User: The target is side tail fibre-repeat-2 of Stf from bacteriophage lambda, and the binder is a nanobody.

Target sequence: MATTVYKVLAQTGSSGSTGNGSATLTAVTNTNLYTVPSATSAILSTIIICNQASAAATYRIAIRPAGAAVATQHWIVYGATVAASDSTALTLGITLATTDVVTVYASAATMSFSLYGTELS

Starting design: EVQLVESGGGVVQPGGSLRLSCAASGSLASFDAVYWYRQAAGIERELIATINDEGETYYVDSVKGRFTISRDNSENTMYLQMNSLRAEDTGLYYCAAFRLVYRSSLYYWGQGTLVTVSS

Modelled complex:
Amino acid sequence: MATTVYKVLAQTGSSGSTGNGSATLTAVTNTNLYTVPSATSAILSTIIICNQASAAATYRIAIRPAGAAVATQHWIVYGATVAASDSTALTLGITLATTDVVTVYASAATMSFSLYGTELS
Amino acid sequence: EVQLVESGGGVVQPGGSLRLSCAASGSLASFDAVYWYRQAAGIERELIATINDEGETYYVDSVKGRFTISRDNSENTMYLQMNSLRAEDTGLYYCAAFRLVYRSSLYYWGQGTLVTVSS
């Protein structure tokens, strides 16, 4: 029987990150947010993107099977805008396999990303 | 192992200019992004400028319009041109580089070069 754990899978911002395989966010940099643990599948339910700046900023989100080098087909968001001091949420149903990677990009260091879902092991 | 070595730091009067250099021991073109950070005494190191492999740039508000990051891939060197320097720009300046390899985020750091802005 598979074990199901509902939780915050990962977060990243300019002051730090949490979650398997996550890295601290740096502006205009493809930054790993989450890597599906070994022997595990994941269901991504929600990604929240928060812009803490007084100016609008843009973001990108890639899903990279088994951490394959970033390529054009991996992008599920490429340059969408979050207004100043605002946030947006993407309600998803993305299923991932072991070692798949969620990668994010922010045009400004004042953005943060939060990923919610469940792991099935 | 890639090494980054900064140079060009020194003492300068307010309103003056300096150009910092960061030489890479390997190919600068292989990095997805390169950065300048600074650290004033007693505070955390802060990102001040970024340029990525597509030429997109980011500057923190405190340096925007005064500082320019650039890179010369043929010389494996990146630069930070600092104009209109202020006392609050005093600090240790680090270059850094980033490469995204499969599931790993690889960061490389220089040793830092000191910039002192004083009258």
């Amino acid at each position: 029987m598979a074990t199901t754990v509902y939780k915050v899978l990962a977060q990243t911002g300019s002051s730090g990150s949490t979650g398997n395989g996550s890295a601290t966010l740096t502006a205009v940099t493809n930054t790993n947010l989450y890597t599906v643990p070994s022997a595990t599948s994941a269901i991504l339910s929600t990604i929240i993107i928060c812009n803490q700046a007084s100016a609008a900023a843009t973001y990108r989100i890639a899903i990279r099977p088994a951490g394959a080098a970033v390529a054009t087909q991996h992008w599920i968001v490429y340059g969408a805008t979050v207004a100043a001091s605002d946030s947006t949420a993407l309600t998803l149903g993305i299923t991932l396999a072991t070692t798949d990677v969620v990668t994010v990009y922010a045009s400004a260091a004042t953005m943060s990303f939060s990923l919610y879902g469940t792991e099935l092991s | 192992e890639v090494q980054l070595v900064e140079s060009g730091g020194g003492v300068v009067q307010p309103g003056g200019s300096l150009r910092l250099s960061c030489a890479a021991s390997g190919s600068l073109a292989s990095f997805d992004a390169v950065y300048w950070y600074r650290q004033a005494a007693g505070i955390e190191r802060e990102l001040i400028a970024t340029i990525n492999d597509e030429g997109e740039t980011y500057y923190v508000d405190s340096v925007k319009g005064r500082f320019t990051i650039s890179r010369d891939n043929s010389e494996n060197t990146m630069y930070l041109q600092m104009n209109s320097l202020r006392a609050e720009d005093t600090g240790l300046y680090y270059c850094a580089a980033f490469r995204l390899v499969y599931r790993s985020s690889l960061y490389y750091w220089g040793q830092g070069t000191l910039v002192t802005v004083s009258s």

How does this design sit on the target?

Model: Every structure and binding outcome here is a computational prediction rather than a measurement. Numbering is sequential along each chain, without an antibody scheme.

The nanobody gathers around the target loop from T26 to T29, using Y35 in CDR1, T50, N52 and Y58 in CDR2, and F98 in CDR3. Binder E56 reaches target R60 and Y105. Further along CDR3, the Y102 backbone hydrogen-bonds to target R64, and R103 lies against target T35, T99 and V101.

Each design is made from, and compared with, the best design so far, and its edits carry forward only if it scores higher.

User: What does Y35T do to the binder?

Model: Predicted binding is essentially unchanged, so Y35 stays. The tyrosine rests on target T26 and hydrogen-bonds to T29, whereas threonine only grazes T26. Binder E56 also loses its salt bridge to target R60, while the binder's R103 backbone gains a hydrogen bond to target T35, which may partly compensate.

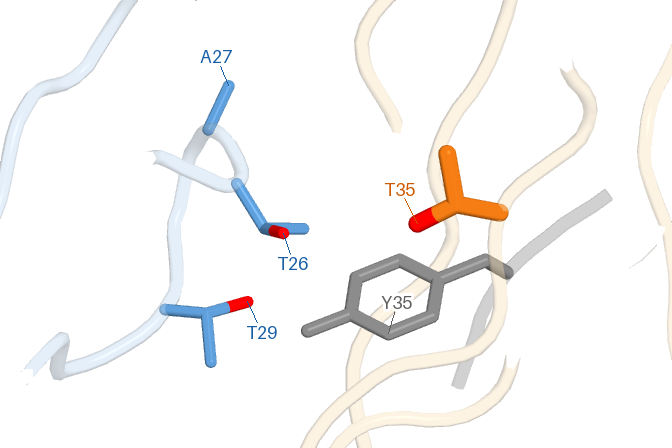
Y35T near target T26, A27 and T29, with the old side chain gray, the new one orange and target residues blue. Dashes in these pictures mark polar contacts in a single prediction; some don't hold up in repeat predictions, and the text doesn't count them.

User: What about S105V with Y107S?

Model: Predicted affinity is far lower. Both original CDR3 residues make only light contact, S105 with target A23 and N32, and Y107 with target A23, T24 and T26. The variant cannot be placed reliably, and such slight contacts do not explain the loss.

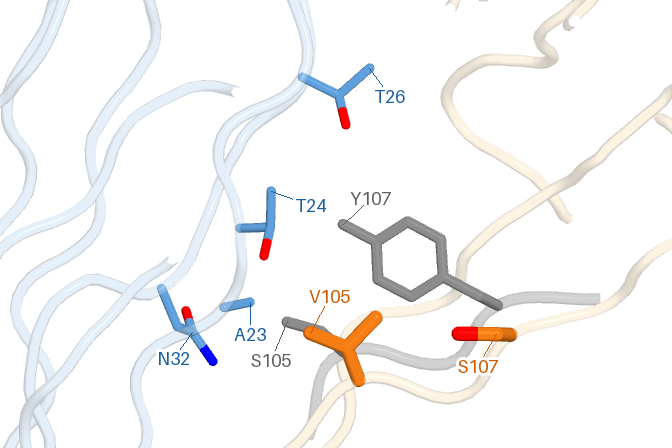
S105V and Y107S, laid onto the earlier pose, beside target A23, T24, T26 and N32.

User: And Y58I alone?

Model: It is predicted to impair binding severely. The Y58 ring spans target A27, V28, A108 and A109, bridging two loops, and with isoleucine no dependable pose emerges. A shorter, branched side chain probably cannot cover that surface as a flat ring does.

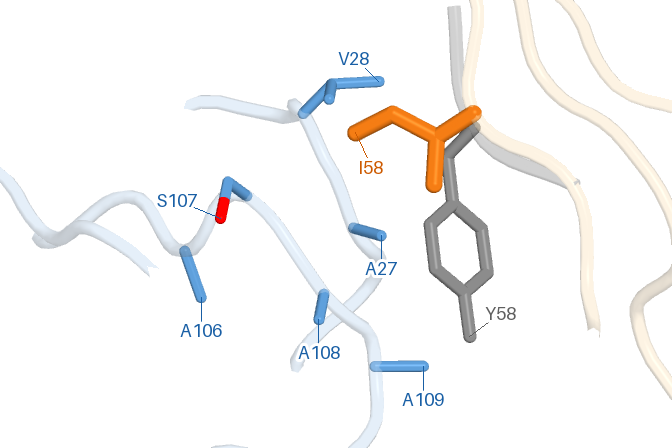
Y58I, laid onto the earlier pose, among target A27, V28, A108 and A109.

User: How does Y35L with Y58F fare?

Model: It scores below the starting design, and its placement is uncertain. Leucine cannot make the Y35 hydrogen bond to target T29, and phenylalanine keeps the ring that covers target V28 and A108 but drops the hydroxyl. Either edit could be responsible.

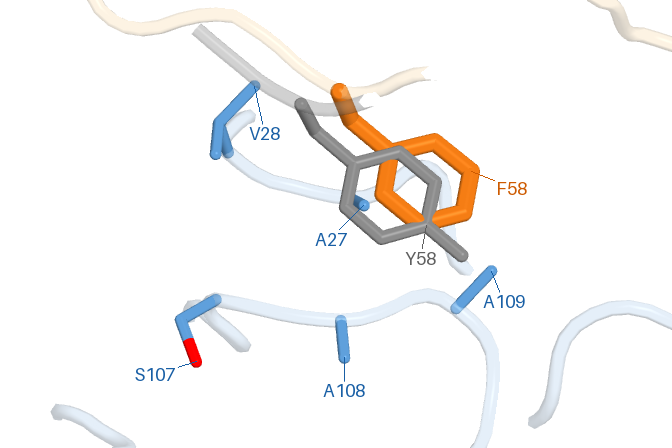
Y58F beside target A27, V28, A108 and A109.

User: What happens with N52I and Y58T?

Model: Predicted binding is greatly reduced, with no trustworthy pose. Binder N52 hydrogen-bonds to the backbone of target V28, which an isoleucine side chain cannot do, and threonine offers much less packing surface than Y58. Both plausibly loosen the hold on the same loop.

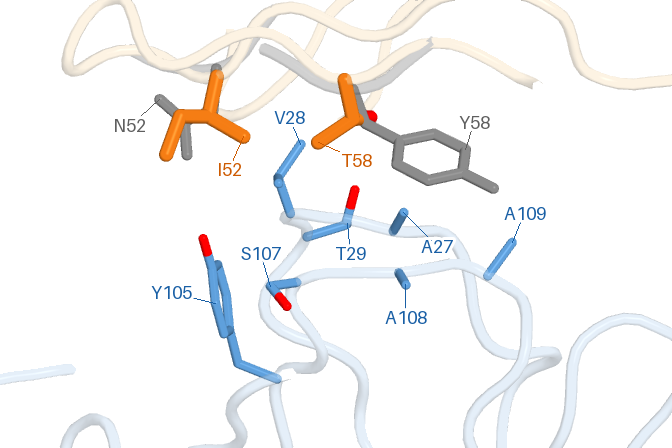
N52I and Y58T, laid onto the earlier pose, near target V28, T29 and A108.

User: And A33V with S105F?

Model: This design scores far below the start. Binder A33, in CDR1, just brushes target T29, as S105 does target A23 and N32. Larger hydrophobic groups may crowd these partly polar spots, but the variant has no reliable pose to confirm it.

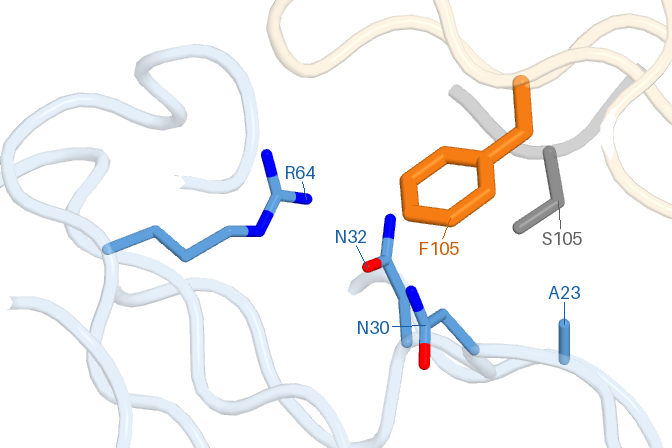
S105F, laid onto the earlier pose, near target A23, N30, N32 and R64.

User: What do T50F and F98L do together?

Model: They are predicted to diminish binding sharply. Binder T50 sits against target V28, and F98 against target T29, while the variant finds no convincing placement. A ring may be too bulky at 50, or leucine may cover too little at 98.

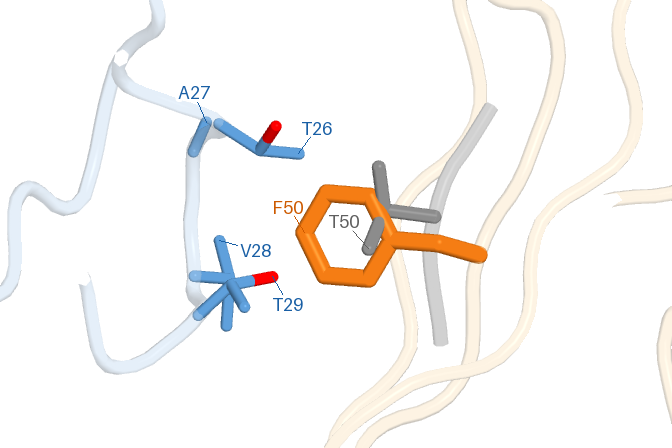
T50F beside the target loop from T26 to T29.

User: How about E56D with S105R?

Model: Predicted affinity is much lower, and the pose is unresolved. Binder E56 forms a salt bridge with target R60 and a hydrogen bond with target Y105. Aspartate keeps that charge on a shorter arm, while arginine replaces a small serine near target N32 with a long cation. This pair cannot separate their effects.

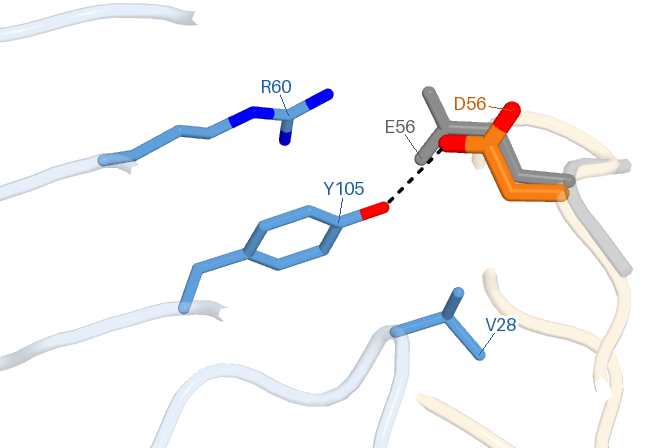
E56D with target V28, R60 and Y105.

User: And Y58M with Y102Q?

Model: Predicted binding is reduced, with no firm placement. Flexible methionine replaces the ring bridging two target loops. Binder Y102 bonds to target R64 through its backbone, which glutamine also has, so position 58 is the likelier cause, though it is not isolated here.

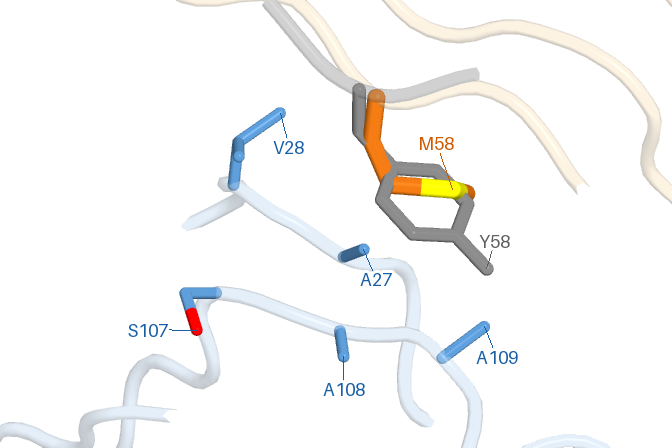
Y58M near target A27, V28, A108 and A109.

User: What comes of F98Y with S105Q?

Model: Predicted affinity is higher, so this becomes the best design so far and both edits carry forward. Y98 still rests on target T29 and adds a hydrogen bond to the N30 backbone. Q105 reaches further than serine, lying against target N32 and bonding to its backbone. Binder Y102 also gains contact with target G67. Both edits seem to give the target's backbone polar partners, though neither can be credited alone.

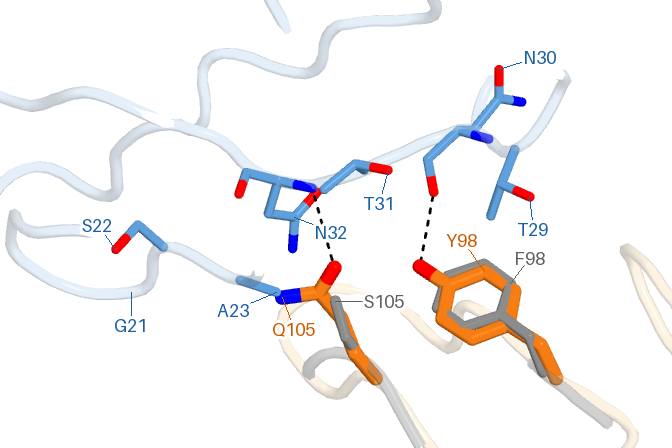
F98Y and S105Q with target G21 to A23 and T29 to N32.

User: On that design, what do R103G and Y107R do?

Model: They are predicted to impair binding. R103 lies across target T99 and V101 and here bonds to the A66 backbone, whereas glycine leaves only glancing contacts. Binder Y102 also loses its bond to target R64. R107 gains a hydrogen bond to target T26 where tyrosine only skims A23 and T24, apparently too little to make up the difference.

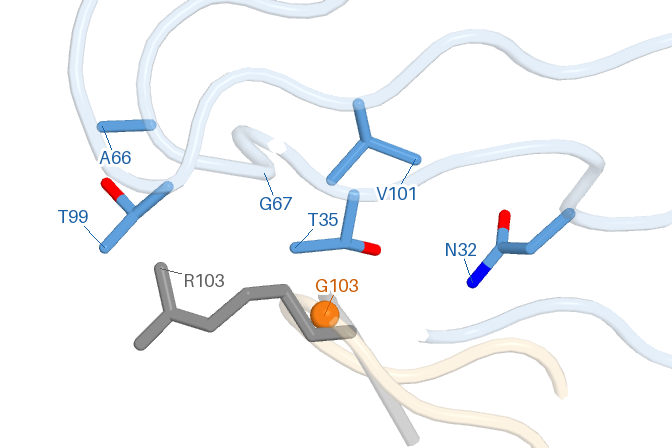
R103G near target T35, A66, T99 and V101.

User: What about T50F with Y98Q?

Model: It scores far below the best design so far and has no dependable pose. Glutamine removes the ring that lies on target T29 and carries a hydroxyl to N30. Both designs containing T50F fare badly, which suggests little room beside target V28, but both also alter position 98.

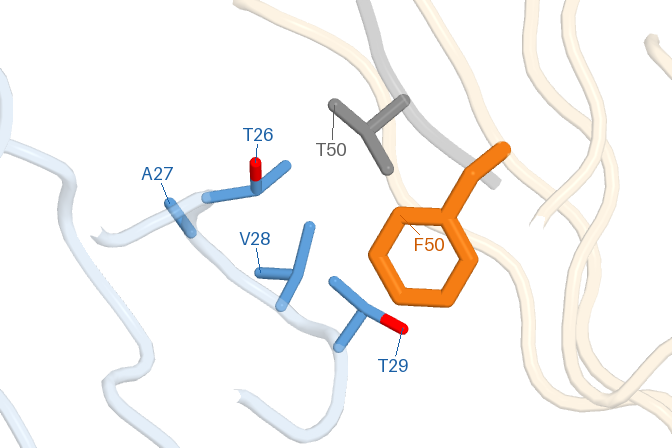
T50F with target T26, A27, V28 and T29.

User: And Y35E with Q105Y?

Model: Predicted binding is strongly reduced, leaving the placement unclear. Glutamate puts a charge where Y35 meets the uncharged target T26 and T29, and a rigid ring replaces the amide bonded to the target's N32 backbone. Either could be a poor match.

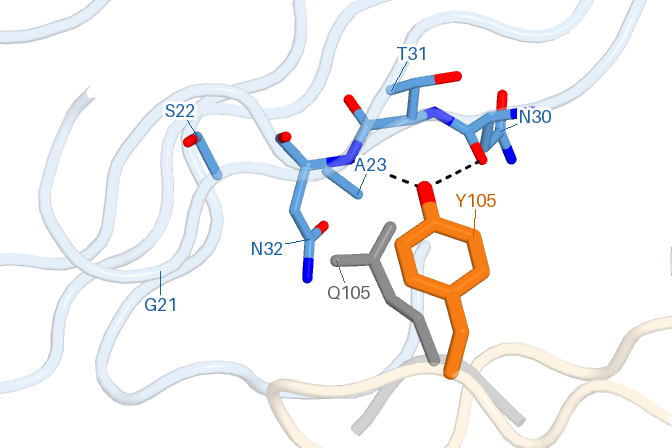
Q105Y near target G21, A23 and N32.

User: What does Y102G do alone?

Model: It is predicted to boost binding, and it carries forward into the best design so far. Glycine keeps the backbone hydrogen bond to target R64 but gives up the tyrosine's packing against G67 and A68, and binder R103 loses its bond to target A66. These losses do not explain the gain, though glycine may let CDR3 bend with less strain.

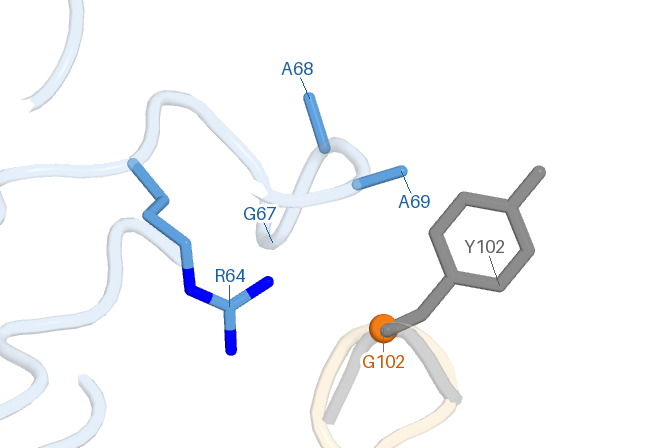
Y102G beside target R64, G67, A68 and A69.

User: And E56D by itself?

Model: Predicted binding is about the same, so E56 stays. Aspartate still contacts target V28 and hydrogen-bonds to target Y105, but loses the R60 salt bridge, which therefore looks dispensable. This points toward S105R in the earlier pair, although the background differs.

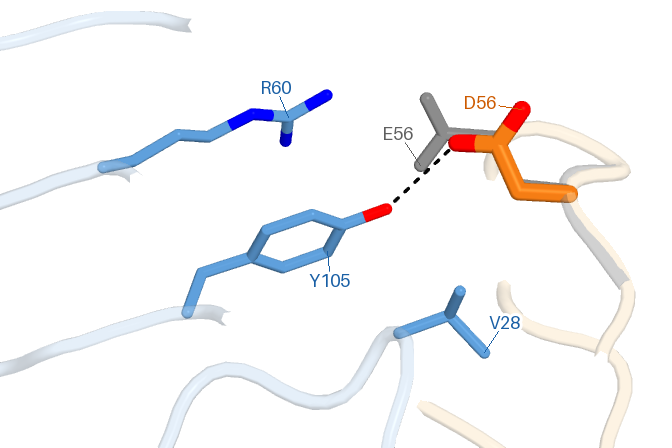
E56D beside target V28, R60 and Y105.

User: How does Y58V with L100W compare?

Model: Predicted affinity is far lower, and no reliable pose remains. Small, branched valine probably leaves target A27, V28, A108 and A109 poorly covered, echoing Y58I. Tryptophan may also be too large where binder L100, in CDR3, meets target N30.

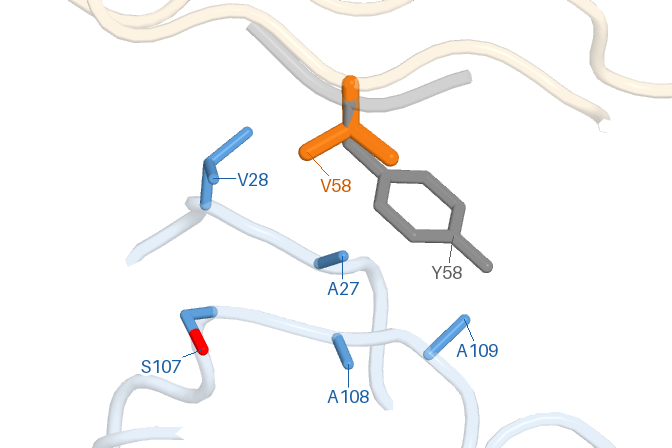
Y58V among target A27, V28, A108 and A109.

User: What about V34L with Q105R?

Model: The pair is predicted to diminish binding greatly. Q105 now bonds to the backbones of target G21 and N32. Arginine keeps the G21 bond but leaves N32 for A23. Binder E54 gains a bond to target Y78, and L100 a contact with target N32, without rescuing the design. Neither valine nor leucine at 34 steadily touches the target, so any effect there is probably indirect.

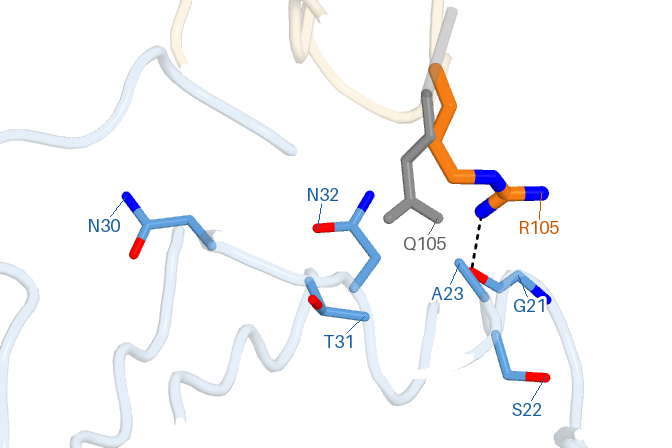
Q105R near target G21, A23 and N32.

User: And Q105E?

Model: It scores below the best design so far. Glutamate contacts target A23 and N32 and keeps a bond to the N32 backbone, but loses the one to G21. New bonds from binder E54 to target Y78 and binder R103 to target A66 do not offset this. Glutamine's amide both donates and accepts hydrogen bonds, while a carboxylate only accepts, which likely explains the preference.

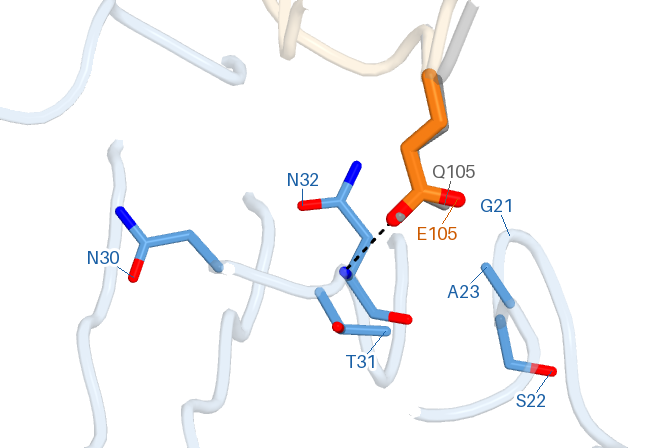
Q105E beside target G21, A23 and N32.

User: What happens with Y35T and L100E?

Model: Predicted binding is much reduced. Threonine again loses the bond to target T29, and glutamate trades leucine's packing against target N30 for a salt bridge with R64. Binder A33, L47 and T50 gain contacts with target T29, A109 and T26 respectively, but E54 and E56 both lose their salt bridges to target R60, and E56 leaves target V28. Since Y35T alone is neutral in the starting design, L100E may be shifting the binder, though this is not isolated.

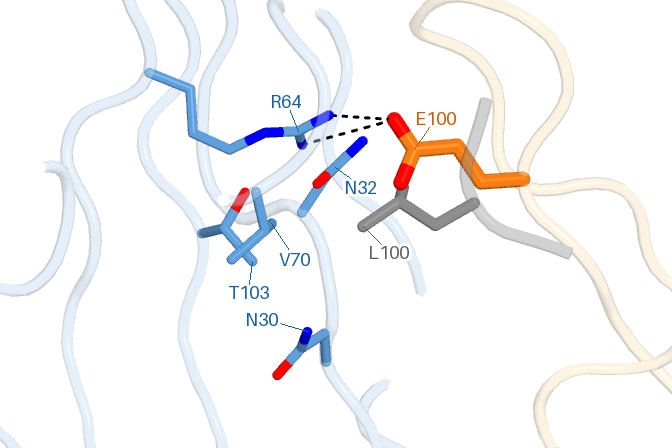
L100E near target N30, N32 and R64.

User: Which design is best overall?

Model: The one carrying F98Y, Y102G and Q105 from the S105Q edit. Its predicted affinity is far higher than the starting design's, and its interface is modelled with moderate confidence.

Final design: EVQLVESGGGVVQPGGSLRLSCAASGSLASFDAVYWYRQAAGIERELIATINDEGETYYVDSVKGRFTISRDNSENTMYLQMNSLRAEDTGLYYCAAYRLVGRSQLYYWGQGTLVTVSS

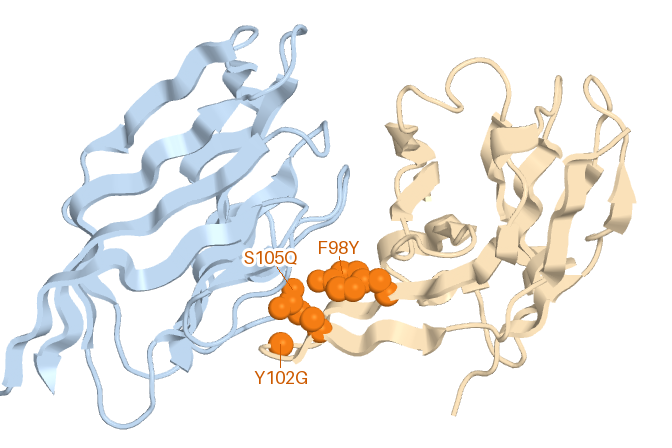
The whole final complex, with the target pale blue, the binder pale orange and the side chains that differ from the start as orange spheres.

User: What does this target want from a binder?

Model: The predictions favor close packing around the target's T26 to N32 stretch, combined with hydrogen bonds to its backbone. On the binder, that means tyrosine at 58 to bridge two loops, tyrosine at 98 to cover target T29 and reach N30, and neutral amides at 52 and 105. Glycine is favored over tyrosine at 102, where the backbone makes the bond. Binder T50, L100 and R103 look worth keeping, though the evidence for them, as for N52, comes from paired edits.

Y35T and E56D are each tolerated alone. The predictions argue against non-aromatic residues at 58 and charge at 105 and, less certainly, against bulk at 50, hydrophobic groups at 105 and an acid at 100.